# Side-chain replacements in a minibinder for the methyltransferase RsmD

The target is 16S rRNA (guanine(966)-N(2))-methyltransferase RsmD from the FCB group of bacteria, and the binder has 63 residues.

Target sequence: MARNPQLDATNPNRDTFLSKSTPTQGLAVRIVTGTYRGRQIPSGQRLRQIRLTSTRLKEAVFSMLGPNLKGRTFLDLCAGSGQMGLEALSRGASVELNEPDHRRRRQIRSLLYQWRAGVAGLHSVKAQHLIPQLVAAGRRFDIVYVDPPYHARYCGAPLLLGLIEALGGSPLFNDEGLLFVQHQIDLDVPEQSGHLALTQQRTYGNTTLSIYRHLIP

Starting binder sequence: MSYQPYIPDEDWKDYVELAVKYHKEEGIEPTLESVLEFLKEMIPGYYKYKEVALKFVKKELAK

The two are predicted to dock like this:
């Protein structure tokens, strides 16, 4: 799928096909760079300010990562619309996406079909359960992005904090791997979790992007 | 421990639906073999799912 030359960005039938089936432009975000630049991802988010914040976060993340991610592996642990993982895919990364909601997964699958693109994985489980499954499968990543629902809880605590702890204690990162965590500005995240060290935070409105680096022993 | 990622029944139905849509768009008659070949390209790690894929494709093509 991803390597089919008849389906690349220069194919005029591909552009015509996407235009005929494209969702409403007022509720979509766009791929910024790479093979799928300009492709639209429908957003379920009605609130324009939240969509604008998500766009700024994506731009910040991918400005740090650069325009070419060929040879890199990317995990979108709480994919939602898929905009983070699909941007990484467009930039050449090997991408795994996880989304427990069937309708969001169906939307991601439909976009991949329309783009004649493929991912290394499209998972359907809660994020806290995927981490041990990926460990058991021997998976490792250069980049992990985590944006769970802000109100989600697990074992009596914000889900996000449990995910940072599980990831920090896991063998899921390649050397010099990066963890990006999107969270509410008023949530305190740990400065260190296992082999992950917090190195940078950036705030956009009420949302903070926290960036961890995998410590090299 | 042996690990194989779970694909829910609703996702299987979506994959097969996409396979049929692809064949219709290309003007190709869907067969058991051609649908399975499409799924092989669409589903990451397809070889782990060959038996369950066969079951869903047979069910869909019998309609």
């Amino acid at each position: 799928m991803a390597r089919n030359p008849q389906l690349d960005a220069t194919n005029p039938n591909r552009d015509t096909f996407l235009s005929k089936s494209t969702p409403t432009q007022g509720l979509a975000v766009r791929i910024v760079t790479g093979t799928y630049r300009g492709r639209q991802i429908p957003s379920g988010q009605r609130l324009r300010q939240i969509r604008l914040t998500s766009t700024r976060l994506k731009e910040a993340v991918f400005s740090m990562l650069g325009p070419n991610l060929k040879g890199r592996t990317f995990l979108d642990l709480c994919a939602g619309s898929g905009q983070m993982g699909l941007e990484a895919l467009s930039r050449g990364a090997s991408v795994e996406l996880n989304e427990p909601d069937h309708r969001r997964r169906r939307q991601i699958r439909s976009l991949l079909y329309q783009w004649r693109a493929g991912v290394a994985g499209l998972h359907s489980v809660k994020a806290q359960h995927l981490i041990p499954q990926l460990v058991a499968a021997g998976r490792r990543f250069d980049i992990v992005y985590v944006d769970p629902p802000y109100h989600a809880r697990y074992c009596g605590a914000p889900l996000l904090l449990g995910l940072i702890e599980a990831l920090g204690g896991s063998p899921l990162f390649n050397d010099e791997g990066l963890l990006f965590v999107q969270h509410q500005i008023d949530l305190d995240v740990p400065e260190q979790s296992g082999h992950l060290a917090l190195t940078q935070q950036r705030t956009y409105g009420n949302t903070t992007l926290s960036i961890y680096r995998h410590l090299i022993p | 421990m042996s690990y194989q990622p779970y694909i829910p029944d609703e996702d299987w139905k979506d994959y097969v639906e996409l396979a049929v849509k692809y064949h219709k768009e290309e003007g190709i008659e869907p067969t058991l073999e051609s649908v399975l070949e499409f799924l092989k390209e669409m589903i990451p790690g397809y070889y782990k799912y060959k038996e369950v894929a066969l079951k869903f494709v047979k069910k869909e093509l019998a309609k």

The site includes a positively charged helical surface bearing the target's H102, R105, R106, R109 and Y113, which faces the binder's first helix. Nearby, the binder's loops meet the target's V119 to S124 and Q133 to A137.

All structures and binding outcomes here are computed, and none has been measured. Each mutant is made from the working design, the best so far, and compared with it.

## E to L at position 10, D to W at 14 and E to W at 41

With these replacements, the binder's hold on the target is predicted to loosen greatly. In the working design, the binder's E10 forms a salt bridge with the target's R105, and D14 pairs with R106 and R109, while E41 makes no lasting contact. The mutant has no reliable bound position. Lost charge pairing is a plausible cause, although no single replacement can be blamed.

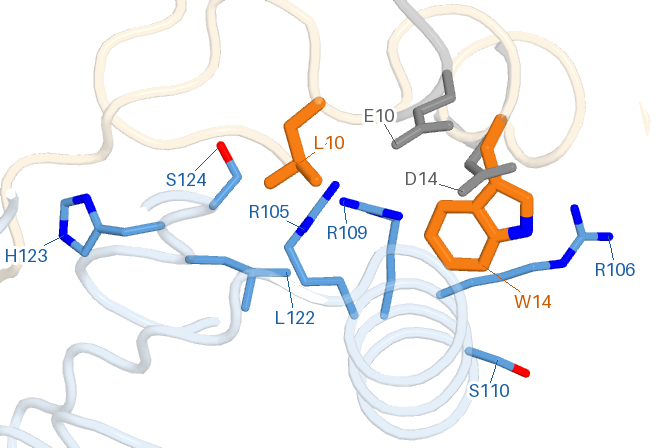
D to W at 14 and E to L at 10, overlaid on the earlier pose near the target's R105, R106 and R109, with old side chains gray, new ones orange and target residues blue. Each close-up shows one of several predicted models, with close polar atoms joined by dashes; some don't hold up in repeat predictions, and the text doesn't count them.

## K to E at position 13

The mutant with E at 13 is predicted to gain affinity, and it becomes the working design. Neither side chain touches the target steadily, so contacts do not explain the gain. A more negative helix may suit the arginine-rich surface opposite.

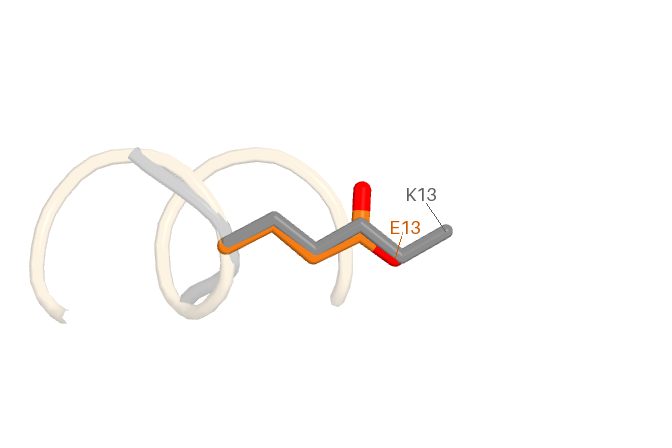
K to E at 13, with no target residue close enough to draw.

## P to F at position 5

With F at 5, modelled binding far outperforms the working design, and the replacement is kept. The binder's loop proline has no stable contact, whereas phenylalanine lies against the target's H123, Q133, L134, A137 and R139, and the pose shifts. The large nonpolar ring probably covers surface that proline leaves unused.

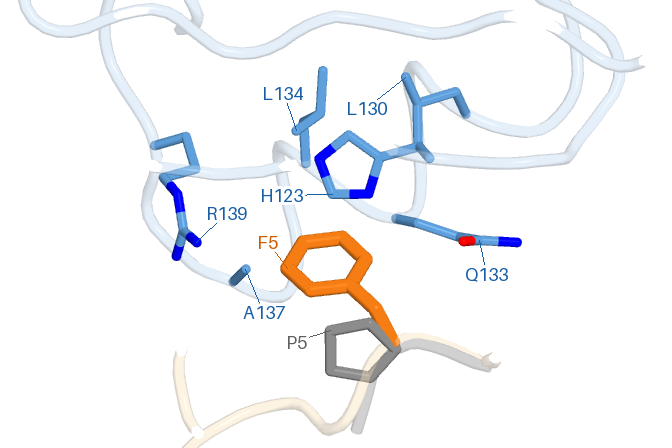
P to F at 5 among the target's H123, L130, Q133, L134, A137 and R139, with the old binder overlaid on the new pose.

## D to Y at position 14

Following the change to Y at 14, the computed complex is much less stable. The binder's D14 hydrogen-bonds to the target's H102 and pairs with R106 and R109. Tyrosine is bulky and uncharged, and the mutant cannot be placed with confidence, which suggests that the carboxylate anchors the helix.

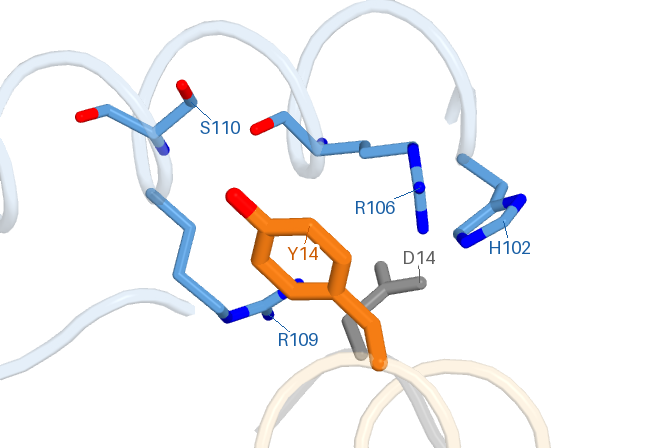
D to Y at 14, overlaid on the earlier pose beside the target's H102, R106 and R109.

## Y to H at position 3, F to Y at 5 and L to I at 18

This mutant shows reduced predicted binding. The binder's Y3 rests on the target's Q133, A136 and A137, and histidine gives up these contacts. Tyrosine at 5 keeps H123, Q133 and L134 but loses A137 and R139. Isoleucine at 18 meets R109 and Y113, as leucine does. Poorer loop packing is the likely cause, though the effects cannot be separated.

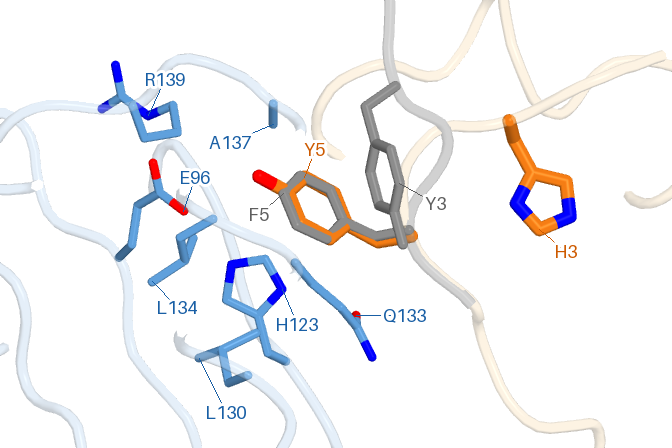
F to Y at 5 and Y to H at 3, near the target's H123, Q133, L134, A137 and R139.

## D to K at position 11, L to K at 18 and P to Q at 44

The predicted effect of these replacements is much weaker binding. In the working design, the binder's D11 pairs with the target's R105 and R109, L18 lies against R109 and Y113, and P44 touches A120. No dependable arrangement emerges for the mutant, perhaps because the new lysines repel the arginines.

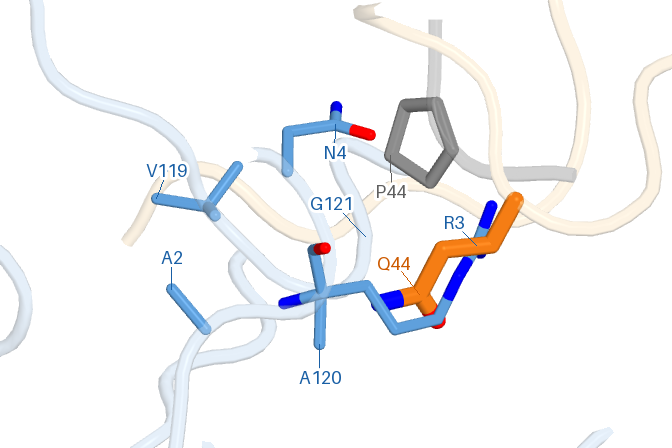
P to Q at 44, overlaid on the earlier pose near the target's V119, A120 and G121.

## K to E at position 21, F to V at 38 and I to Q at 43

With these replacements, the binder's hold is expected to loosen. The binder's F38 rests on the target's Y113, whereas valine only grazes the target's Q6. Position 21 goes from no steady contact to brushing Y113, and 43 stays out of contact. These changes do not single out a cause.

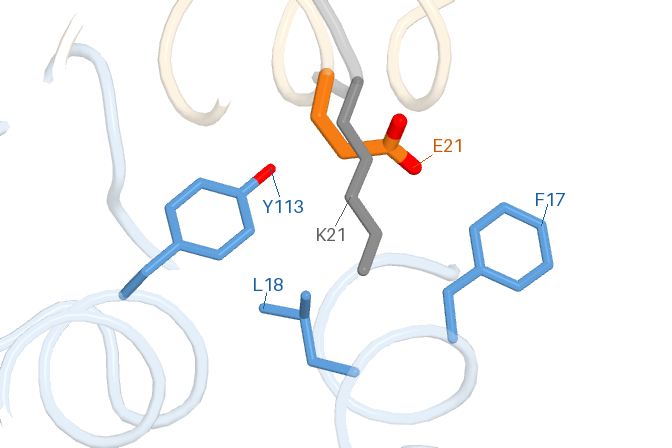
K to E at 21, near the target's F17, L18 and Y113.

## Q to K at position 4, F to E at 5 and I to G at 43

This mutant is predicted to lose much of its affinity, and its placement becomes uncertain. Of the replaced binder residues, only F5 contacts the target steadily. Exchanging its ring for a charge probably spoils the packing around the target's L134 and A137, but the other replacements may contribute.

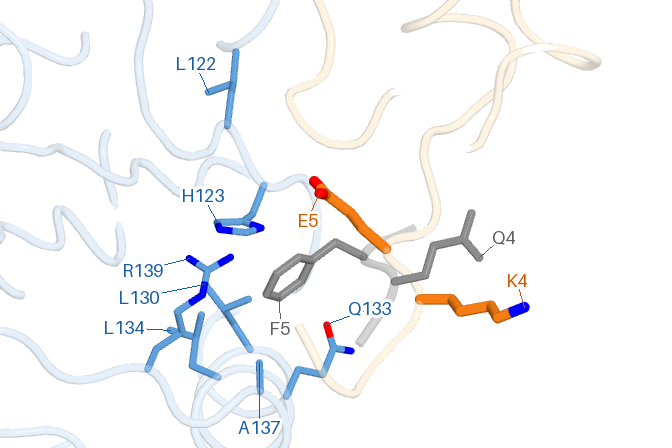
F to E at 5 and Q to K at 4, near the target's H123, Q133, L134, A137 and R139.

## F to K at position 38, K to G at 48 and V to P at 52

Modelled binding of this mutant outperforms the working design, and all three replacements are carried forward. The binder's position 38 loses its contact with the target's Y113, while 48 and 52, in the third helix, remain off the interface. Elsewhere, the binder's P44 gains contact with the target's G121. The contacts do not readily explain the gain, and no one replacement earns the credit.

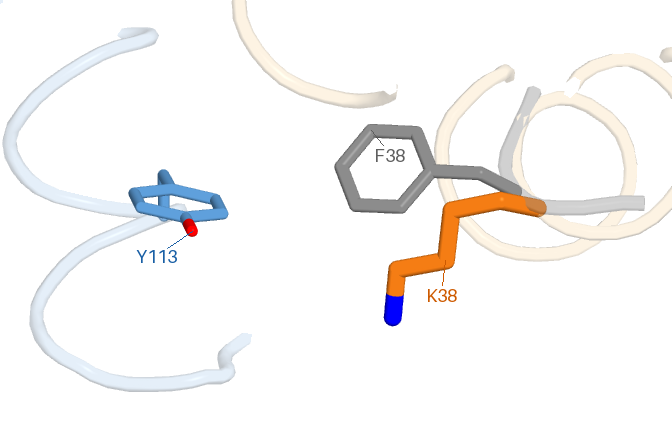
F to K at 38, near the target's Y113.

## F to E at position 5

Following the change to E at 5 alone, the predicted complex is less stable. Glutamate hydrogen-bonds to the target's H123 but abandons the ring's contacts with L130, Q133, L134, A137 and R139. The binder's Y3 and D11 also lose packing against Q133 and R105, respectively, although P44 reaches V119. A hydrogen bond appears to be poor compensation for broad nonpolar contact.

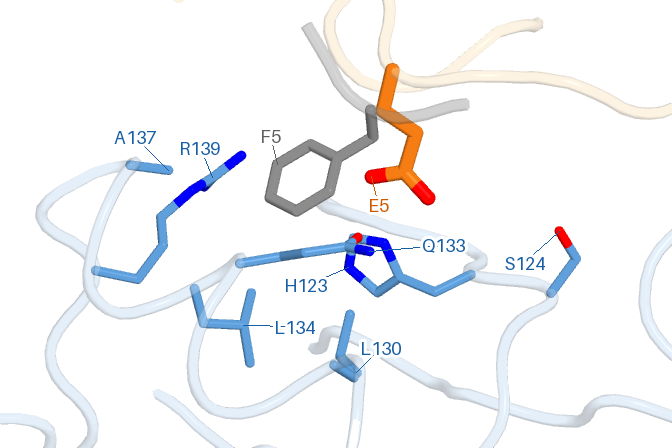
F to E at 5, among the target's H123, L130, Q133, L134, A137 and R139.

## Y to W at position 3

The mutant with W at 3 shows essentially unchanged predicted binding and is not adopted. Tryptophan covers the target's Q133, A136 and A137, just as tyrosine does. Either large ring seems adequate here.

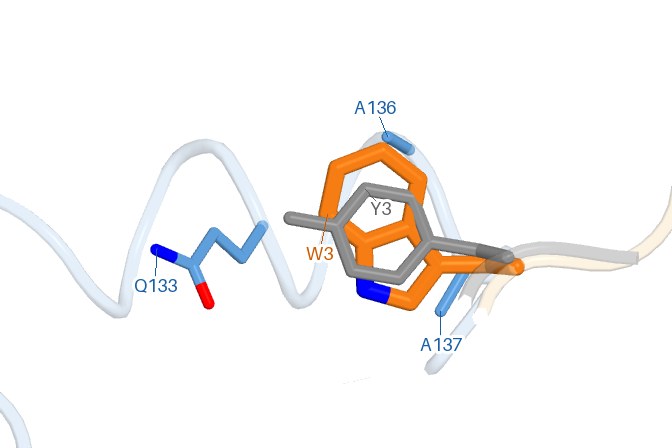
Y to W at 3 beside the target's Q133, A136 and A137, with the old binder overlaid on the new pose.

## Y to L at position 15

The expected effect of L at 15 is weaker binding. Both side chains touch the target's R109, but in the mutant the binder's D14 loses its packing and salt bridge with R109, and P44 leaves A120. The tyrosine ring may hold the arginine where D14 can reach it.

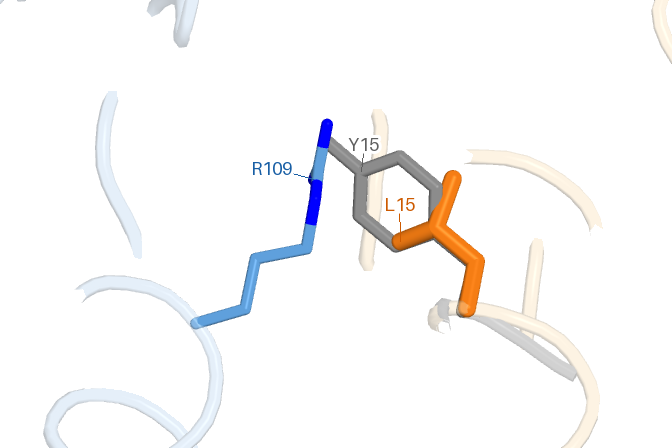
Y to L at 15 beside the target's R109, with the old binder overlaid on the new pose.

## E to Y at position 17

With Y at 17, the binder's hold is expected to stay about the same, so the working design stands. The binder's E17 forms a salt bridge with the target's R106, while tyrosine makes no lasting contact. That bridge seems dispensable, perhaps because the binder's D14 also pairs with R106.

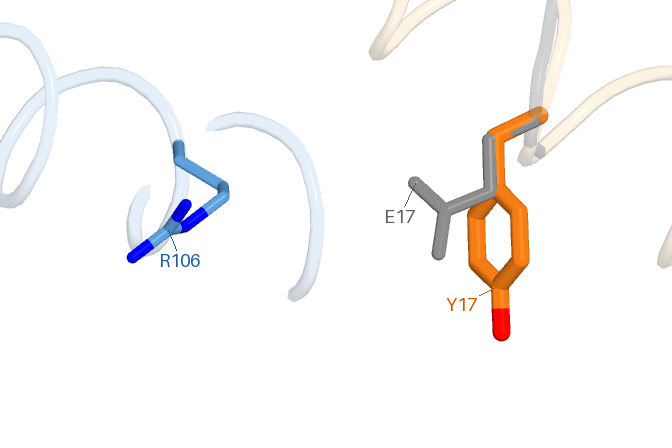
E to Y at 17, near the target's R106.

## E to L at position 10, E to A at 17 and E to I at 26

This mutant is predicted to lose affinity sharply, and no convincing complex emerges. It removes the binder carboxylates that pair with the target's R105 and R106, along with E26, which skims R116. Since E17 can be replaced on its own, suspicion falls on E10 or on the combined loss of charge.

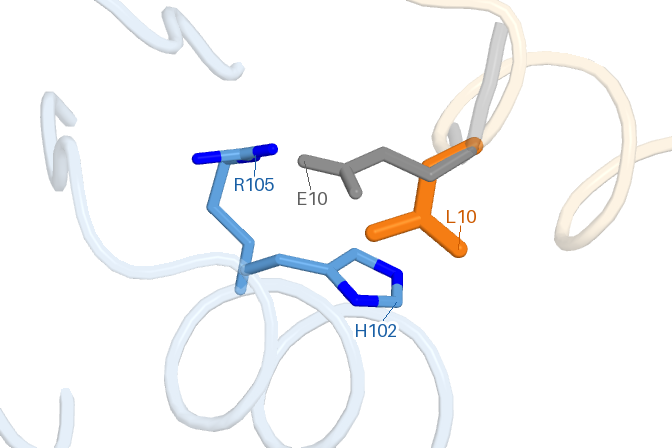
E to L at 10, overlaid on the earlier pose beside the target's H102 and R105.

## D to W at position 11, D to W at 14 and E to D at 17

Modelled binding of this mutant falls far below the working design, with no trustworthy pose. The binder's D11 and D14 together engage the target's R105, R106 and R109. Tryptophans cannot form those salt bridges and may crowd the surface. The shorter acid at 17 evidently does not compensate.

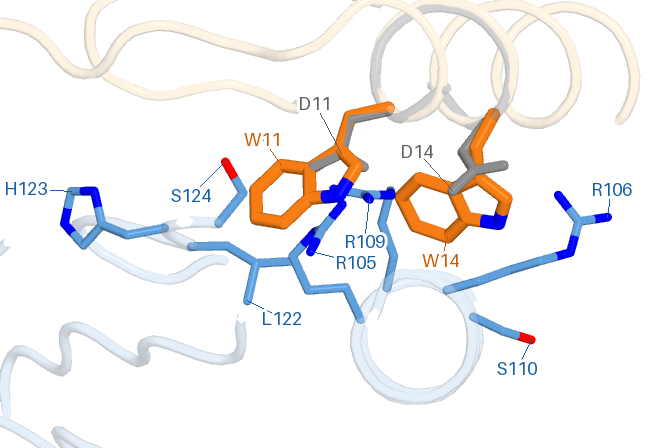
D to W at 14 and at 11, overlaid on the earlier pose near the target's R105, R106 and R109.

## D to P at position 14

Following the change to P at 14, the computed complex is much less stable and its geometry uncertain. Proline cannot reproduce aspartate's bonds to the target's H102, R106 and R109, and it may bend the helix. Because tyrosine here is also predicted to be very costly, loss of the carboxylate is the simplest shared explanation.

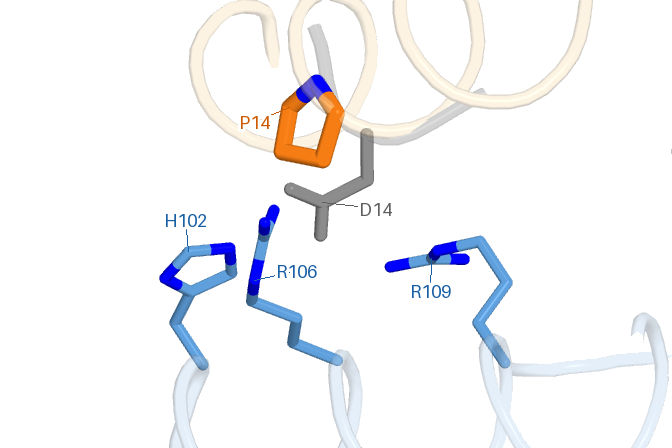
D to P at 14, overlaid on the earlier pose beside the target's H102, R106 and R109.

## K to R at position 21

The mutant with R at 21 shows about the same predicted binding and is not kept. Both long, basic side chains lie against the target's Y113. The binder's P44 gains contact with V119 while F5 loses L130, with no clear net effect.

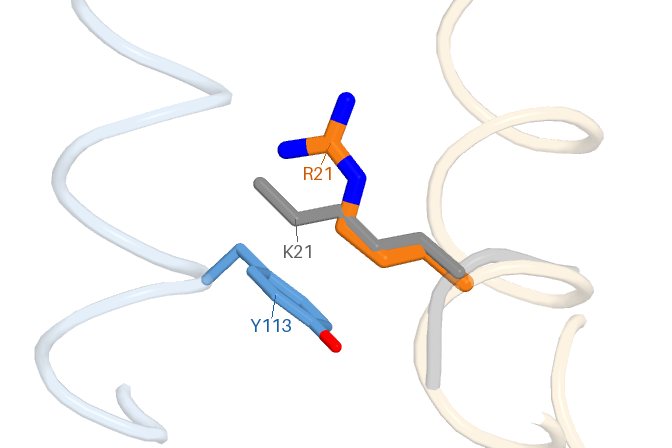
K to R at 21, beside the target's Y113.

## The final design

The best design carries P to F at position 5, K to E at 13, F to K at 38, K to G at 48 and V to P at 52. Its predicted binding is far better than that of the starting binder, and its interface is modelled with confidence.

Final binder sequence: MSYQFYIPDEDWEDYVELAVKYHKEEGIEPTLESVLEKLKEMIPGYYGYKEPALKFVKKELAK

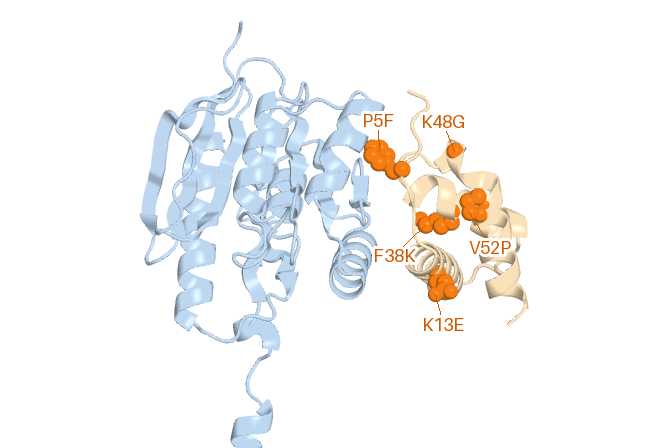
The whole final complex, with the target pale blue, the binder pale orange and side chains that differ from the start as orange spheres.

## What this target wants from a binder

The predictions favor an acidic helix facing the target's R105, R106 and R109. The binder's D14 has the strongest support, with Y15 apparently assisting it. E10 and D11 also form salt bridges, although they are replaced only in combinations. Glutamate is preferred to lysine at 13, while 17 tolerates tyrosine.

The predictions also favor phenylalanine at binder position 5, against the target's H123, L134 and A137, and tyrosine or tryptophan at 3. The binder's L18, K21, Y22 and E25 gather around the target's Y113, with arginine equally acceptable at 21.

The changes to avoid, on these predictions, are replacing D14, stripping several acids from the first helix, and exchanging the ring at 5 for glutamate or the ring at 15 for leucine. Adding lysines opposite the arginines is probably unfavorable as well.